User: The target is a type II toxin-antitoxin system VapC family toxin from Nocardia: MVLDCFRATRQAGQWLSVITLGELRRGVTLLRRRGDNPRADRLDAAISDIESRYSDRILPVTADVARAWSRLSAPSIDMADGLIAATALTHGLAVVTRNVEDFEDTAALIVNPFAIRSAGVEGA
The starting design is an 88-residue minibinder: SEEEEKEVAFYEKKAKELEEEIKKLEEKNKDDEDFKKLSKLAKEFLSIINSPLFKNINSPKGRAILAIILTYLALKLLKAYKGEDDDE

Predicted structure:
């Protein structure tokens, strides 16, 4: 079932921001620095598995992304979320997130897949 | 189509099941600040897609598929953090 969803999105083209992976791996680094190596190892393995699923579909922070980031109209957005939104804007993609309010002042297209079903039908 | 409606219902059911697992983990770990930070990040785990399937990203099917993927990835990270309370 979940494998079927991954297969469908693989054919459709799904991407990750390198910022998302960086934030996750920073968590591993902090666990290792506290000496919690069993937890760090487990989290590292899970992140590596996710990264391998998207190996050719991780979007970097380029100069164009940085320029888009500098033009964002969301003054309270934290830098990581801003760079993710800027990445989406640069490539004409949507940000898929449950936390729509974190991105609401950006120009990026935001999709909350948990929103009410009828409210999500526009292009059908 | 009736076929699409069956697919959406199937995917929405799976997404709800996965979300219930997240809620259980969040309840068990309410006092763990590092877990709370990971849970927030995992729920904001961003997959950005513009493709034939995701041109209909507001379609019920597209949204259901994204919900499953986002929830599954979040659960994978959270269970790894806790050492897998998941009974396989």
């Amino acid at each position: 079932m979940v494998l079927d969803c991954f297969r469908a999105t693989r054919q459709a083209g799904q991407w990750l921001s390198v910022i998302t992976l960086g934030e996750l791996r920073r968590g591993v680094t902090l666990l290792r620095r506290r000496g919690d190596n069993p937890r760090a190892d487990r989290l590292d393995a899970a992140i590596s598995d996710i990264e391998s699923r998207y190996s050719d579909r991780i979007l970097p922070v380029t100069a164009d992304v940085a320029r888009a980031w500098s033009r964002l109209s969301a003054p309270s957005i934290d830098m990581a979320d801003g760079l993710i939104a800027a990445t989406a804007l640069t490539h004409g993609l949507a940000v898929v997130t449950r936390n729509v309010e974190d991105f609401e002042d950006t120009a990026a297209l935001i999709v909350n897949p948990f929103a009410i079903r009828s409210a999500g039908v526009e292009g059908a | 189509s009736e076929e699409e409606e069956k697919e959406v219902a199937f995917y929405e059911k799976k997404a709800k099941e996965l979300e219930e697992e997240i809620k259980k983990l969040e309840e068990k770990n309410k006092d763990d600040e590092d877990f709370k930070k990971l849970s927030k990040l995992a729920k904001e785990f961003l997959s950005i897609i513009n493709s034939p399937l995701f041109k209909n990203i507001n379609s019920p099917k597209g949204r259901a598929i994204l919900a499953i993927i986002l929830t599954y990835l979040a659960l994978k990270l959270l269970k790894a953090y806790k050492g897998e309370d998941d009974d396989e």
Where do they meet?

Reply: A short binder strand lies near target Gln14 and Val95, while the binder's third helix runs past target Pro113, Phe6, Ile50 and Arg39. All structures and binding effects here are computed, not measured. Mutations are in the binder, and each mutant is compared with the baseline, the best design so far.

User: What does E44K/F45I/K82L do?

Reply: It is strongly disfavored by the calculation. Binder Glu44 sits near target Asp81 and Asp102, so lysine looks complementary, but no reliable pose emerges to explain the result.

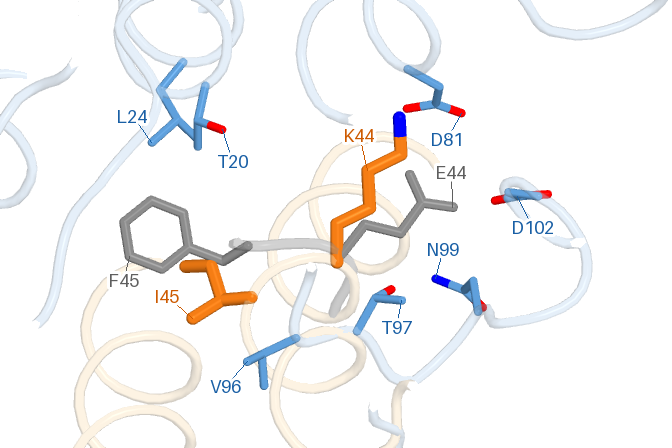
E44K/F45I on the baseline pose near target Asp81 and Asp102, with old side chains gray, new ones orange and target residues blue. Each close-up shows one of several predicted models, with close polar atoms joined by dashes; a bond that most other predictions lack is treated as absent in the text.

User: And E5L/E44A/I48V?

Reply: This ranks far lower. Alanine cannot keep binder Glu44's hydrogen bond to target Asn99, and valine shortens the side chain touching target Ala88 and Leu93. With the pose uncertain, neither is a proven cause.

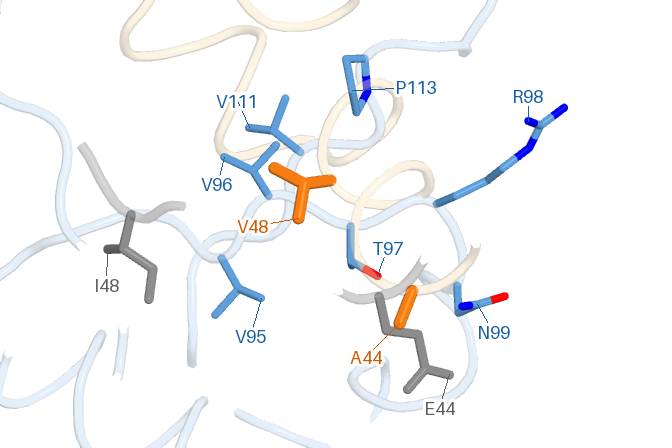
I48V/E44A on the baseline pose near target Val95 and Asn99.

User: What about E44K/K76F?

Reply: The pair is expected to hurt badly, and docking is uncertain. Phenylalanine cannot form binder Lys76's salt bridge with target Asp49, though E44K may also contribute.

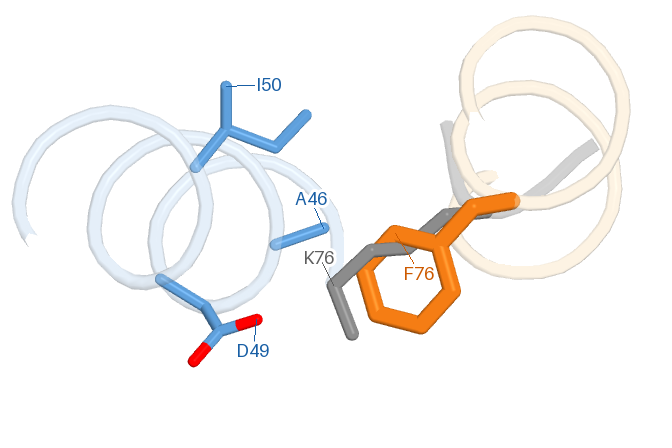
K76F on the baseline pose beside target Ala46, Asp49 and Ile50.

User: How does K28E/L41A/K43L fare?

Reply: It is predicted to strengthen binding greatly and becomes the baseline. Binder Leu43 replaces a lysine close to target Arg98, plausibly relieving repulsion. Binder Ala41 touches target Leu24 but loses Glu23, and position 28 makes no lasting contact. The pose shifts, letting binder Glu26 and Lys40 form salt bridges with target Arg98 and Asp81, respectively.

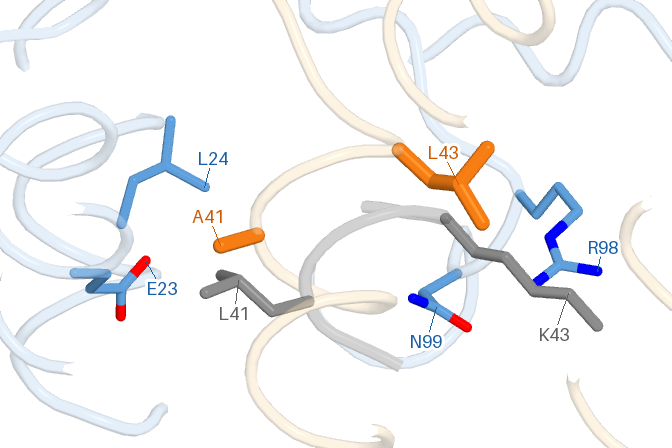
L41A/K43L near target Glu23, Leu24 and Arg98.

User: What happens with S47H/P52L/Y72W?

Reply: The mutant ranks lower. Binder His47 keeps the backbone pairing with target Ala94 but loses serine's hydrogen bond to target Gln14, a possible cost. Binder Leu52 makes no stable contact, while Trp72 adds contacts with target Phe6 and Arg53.

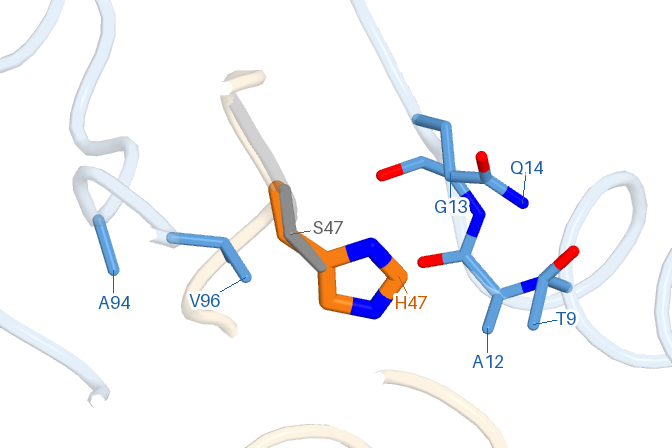
S47H beside target Gln14 and Ala94.

User: And N58I/R63D/A67Y?

Reply: These are predicted to weaken binding. Binder Tyr67 gains a hydrogen bond to target Pro113's backbone, but Asp63 loses arginine's bond to the target Asn112 backbone, which aspartate cannot donate. Binder Ile58 has no persistent partner.

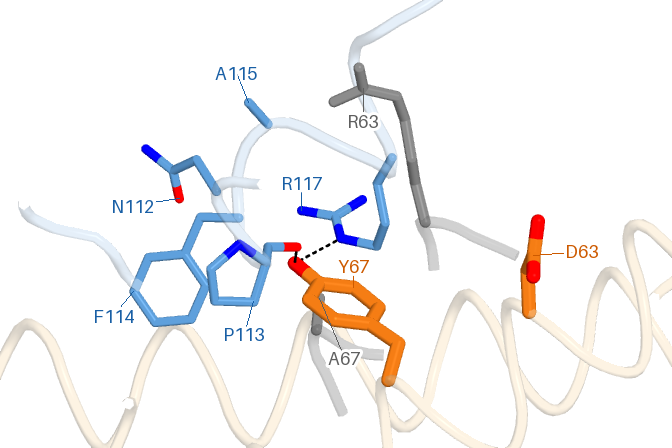
A67Y/R63D near target Asn112, Pro113 and Phe114.

User: What about F10L/E26A?

Reply: The calculation strongly disfavors it and finds no dependable pose. Binder Phe10 touches target Met1, and Glu26 pairs with target Arg98. Losing that charge pair may matter.

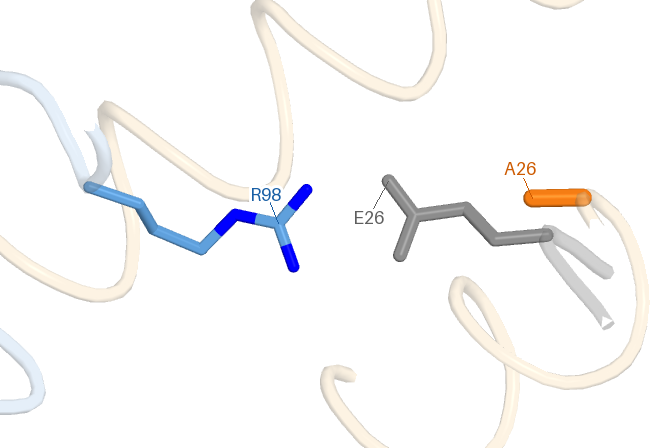
E26A on the baseline pose beside target Arg98.

User: How about I22A/A42D/S47E?

Reply: It ranks far lower, with its placement unresolved. Binder Ala42 grazes target Leu24, and Ser47 bonds to target Gln14. Acids could be costly at either spot if shielded from water.

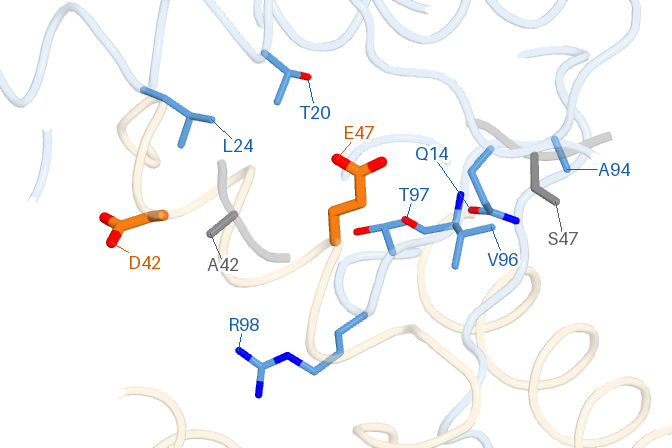
S47E/A42D on the baseline pose near target Gln14 and Leu24.

User: What does E19Q/A41L/I68A do?

Reply: It is predicted to be very harmful, yielding no trustworthy complex. It restores bulk beside target Leu24 and alters the binder residues touching target Phe114 and Val2, so the cause is unclear.

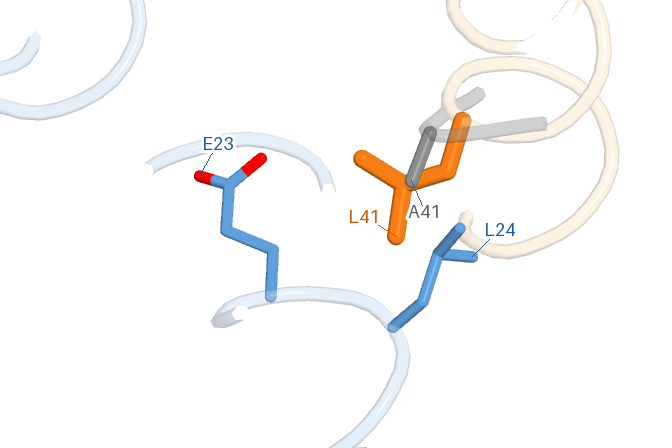
A41L beside target Glu23 and Leu24.

User: And A41M/I68L?

Reply: This is expected to hurt. Binder Met41 contacts target Glu23 instead of Leu24, and Leu68 trades target Val2 for Cys5. The binder strand also loses contacts, perhaps displaced by the longer methionine.

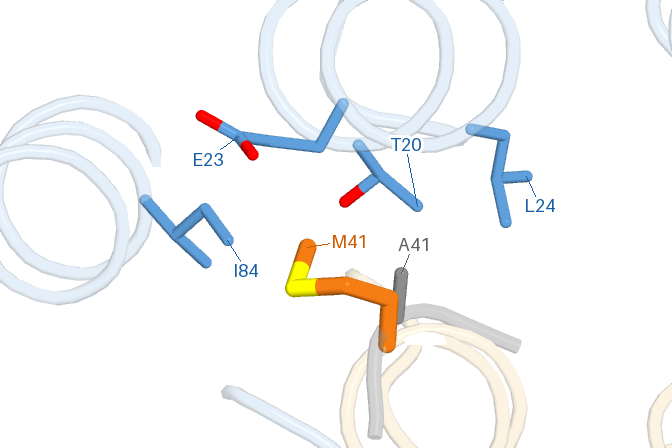
A41M near target Thr20, Glu23 and Leu24.

User: What about K14N/A80W?

Reply: It ranks far lower and has no convincing pose. Binder Lys14 touches target Val2, while Ala80 nestles against target Arg42, where tryptophan may not fit.

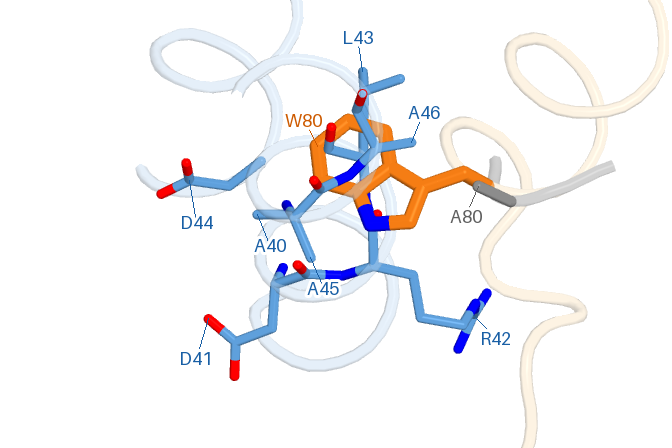
A80W on the baseline pose near target Arg42 and Ala46.

User: How does E44V/F45I fare?

Reply: It is favored by the calculation and becomes the baseline. Binder Val44 removes an acid near target Asp81 and rests against target Ile84, plausibly exchanging repulsion for hydrophobic contact. Binder Ile45 keeps its backbone pairing with target Val96 and trades target Gln14 for Leu16. Both new residues are beta-branched, which suits an extended backbone. F45I also appears in an earlier, disfavored mutant, so context seems to matter.

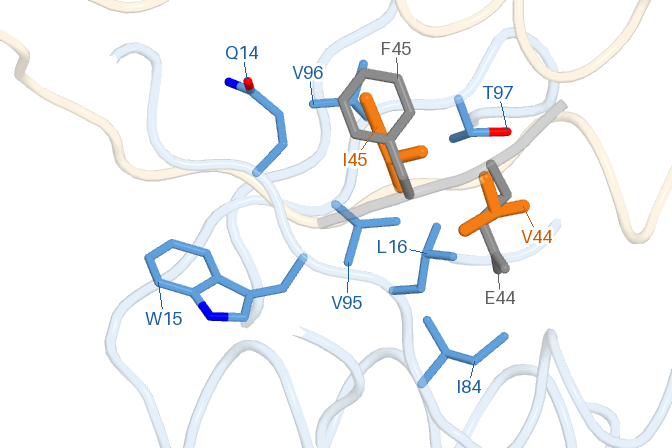
E44V/F45I near target Leu16, Ile84 and Val96.

User: And K14L/L70I/Y81R?

Reply: The set is expected to hurt greatly, and its pose is unreliable. Binder Tyr81 lies against target Leu31 and hydrogen-bonds to Arg39, which might repel an arginine. Binder Leu70, touching target Pro113, changes too.

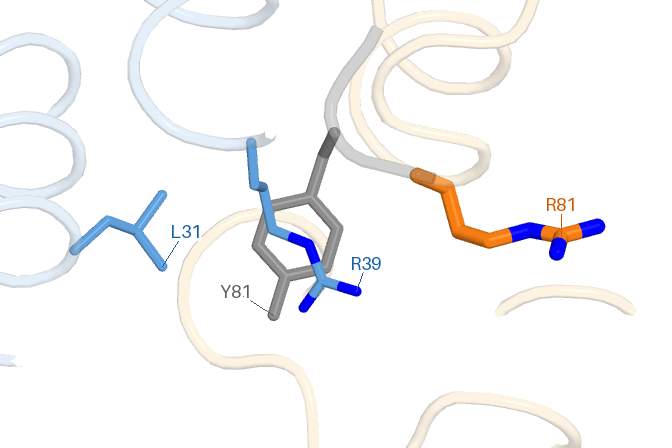
Y81R on the baseline pose beside target Leu31 and Arg39.

User: What happens with A42Y/L46V?

Reply: A large weakening of binding is predicted. Binder Val46 loses leucine's contacts with target Thr87 and Val95 and its backbone bond to Trp15, suggesting it is too short. Binder Tyr42 merely brushes target Thr20.

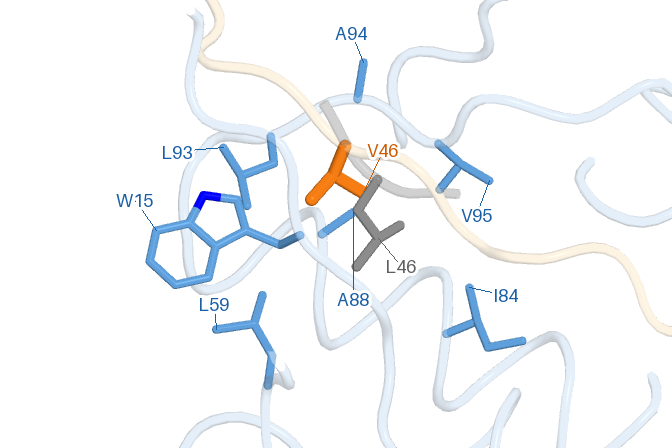
L46V among target Trp15, Leu93, Ala94 and Val95.

User: What about I22M/L70Y/G83E?

Reply: It ranks far lower. Binder Met22 reaches target Phe114, Tyr70 spreads from target Pro113 to Val96 and Arg98, and Glu83 pairs with target Arg42. Binder Ser47's bond to target Gln14 and Lys40's salt bridge to target Asp102 disappear, but the contacts do not explain so large a drop.

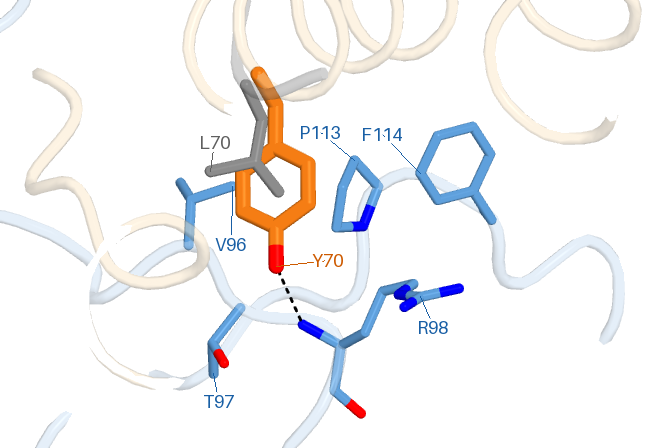
L70Y among target Val96, Arg98, Pro113 and Phe114.

User: And A67I/L77E/Y81H?

Reply: These are predicted to be very harmful, with no settled pose. Binder Leu77 sits among target Leu24, Leu43, Ile47 and Ile50, probably a poor environment for glutamate, though the other mutations also alter interface residues.

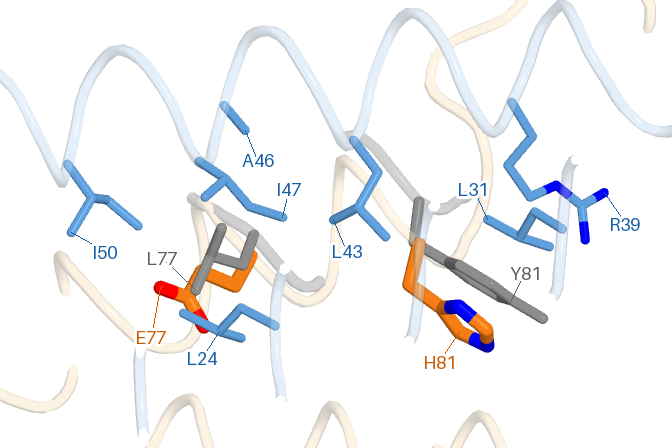
L77E/Y81H near target Leu31, Arg39, Leu43 and Ile50.

User: How about D34F/L38V/A41Q?

Reply: The calculation disfavors it. Binder Phe34 gains contact with target Leu30 and Leu31 but gives up the salt bridge to target Arg34. Binder Val38 no longer reaches target Leu43, and Gln41 only skims target Glu23 and Leu24.

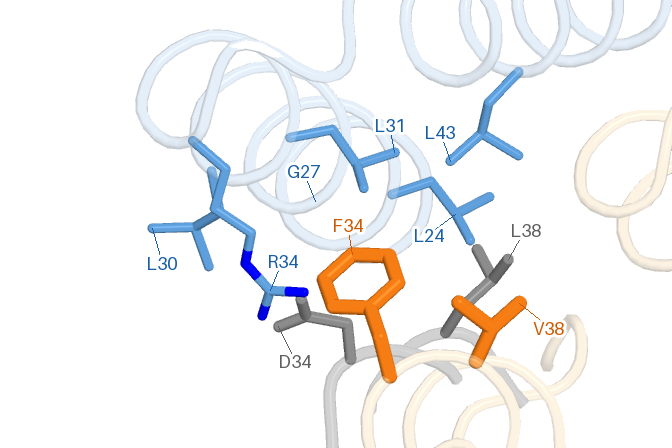
D34F/L38V near target Leu31, Arg34 and Leu43.

User: What does Y11L/I49T/Y72F do?

Reply: It is predicted to be helpful and becomes the baseline. Binder Phe72 keeps target Phe6 and adds Cys5, which binder position 11 releases. Dropping the hydroxyl may suit this nonpolar patch, though no mutant isolates it. Binder Thr49 loosens contact with target Leu109, while Ser51 gains a hydrogen bond to target Gln11's backbone.

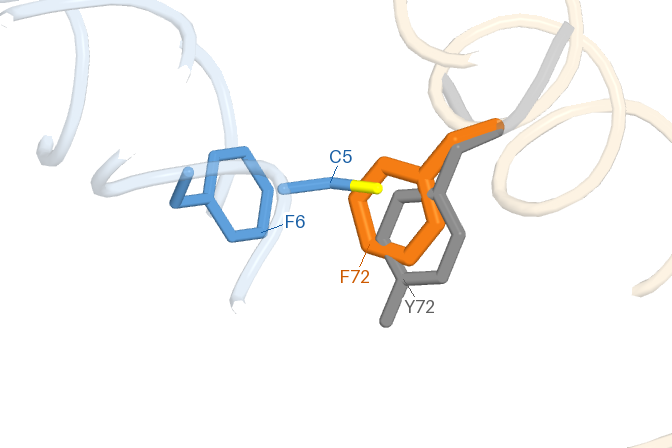
Y72F beside target Cys5 and Phe6.

User: Which design is best overall?

Reply: The one combining K28E/L41A/K43L, E44V/F45I and Y11L/I49T/Y72F, which ranks far higher than the start and has a confidently predicted interface: SEEEEKEVAFLEKKAKELEEEIKKLEEENKDDEDFKKLSKAALVILSITNSPLFKNINSPKGRAILAIILTFLALKLLKAYKGEDDDE

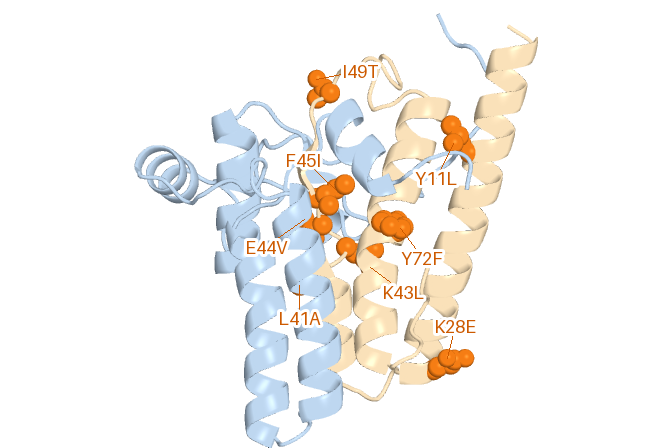
The final complex, with the target pale blue, the binder pale orange and side chains differing from the start as orange spheres.

User: What does this target want from a binder?

Reply: The predictions favor a binder strand pairing its backbone with target Trp15, Ala94 and Val96. Binder Val44, Ile45, Leu46 and Ile48 supply hydrophobic side chains, and the small Ser47 bonds to target Gln14. On the third helix, the favored design sets Phe72 against target Phe6, Leu77 against target Ile47 and Ile50, and Tyr81 against target Leu31 and Arg39. Binder Glu26, Asp34, Lys40 and Lys76 complement target Arg98, Arg34, Asp81 and Asp49, respectively, while binder Arg63 bonds to the target backbone.

The predictions lean against like charges at binder positions 43 and 44, bulk at 41, 42 and 80, a shorter residue at 46 and an acid at 77. Added contacts alone do not ensure a higher rank. Since every mutant combines mutations, these preferences remain inferences.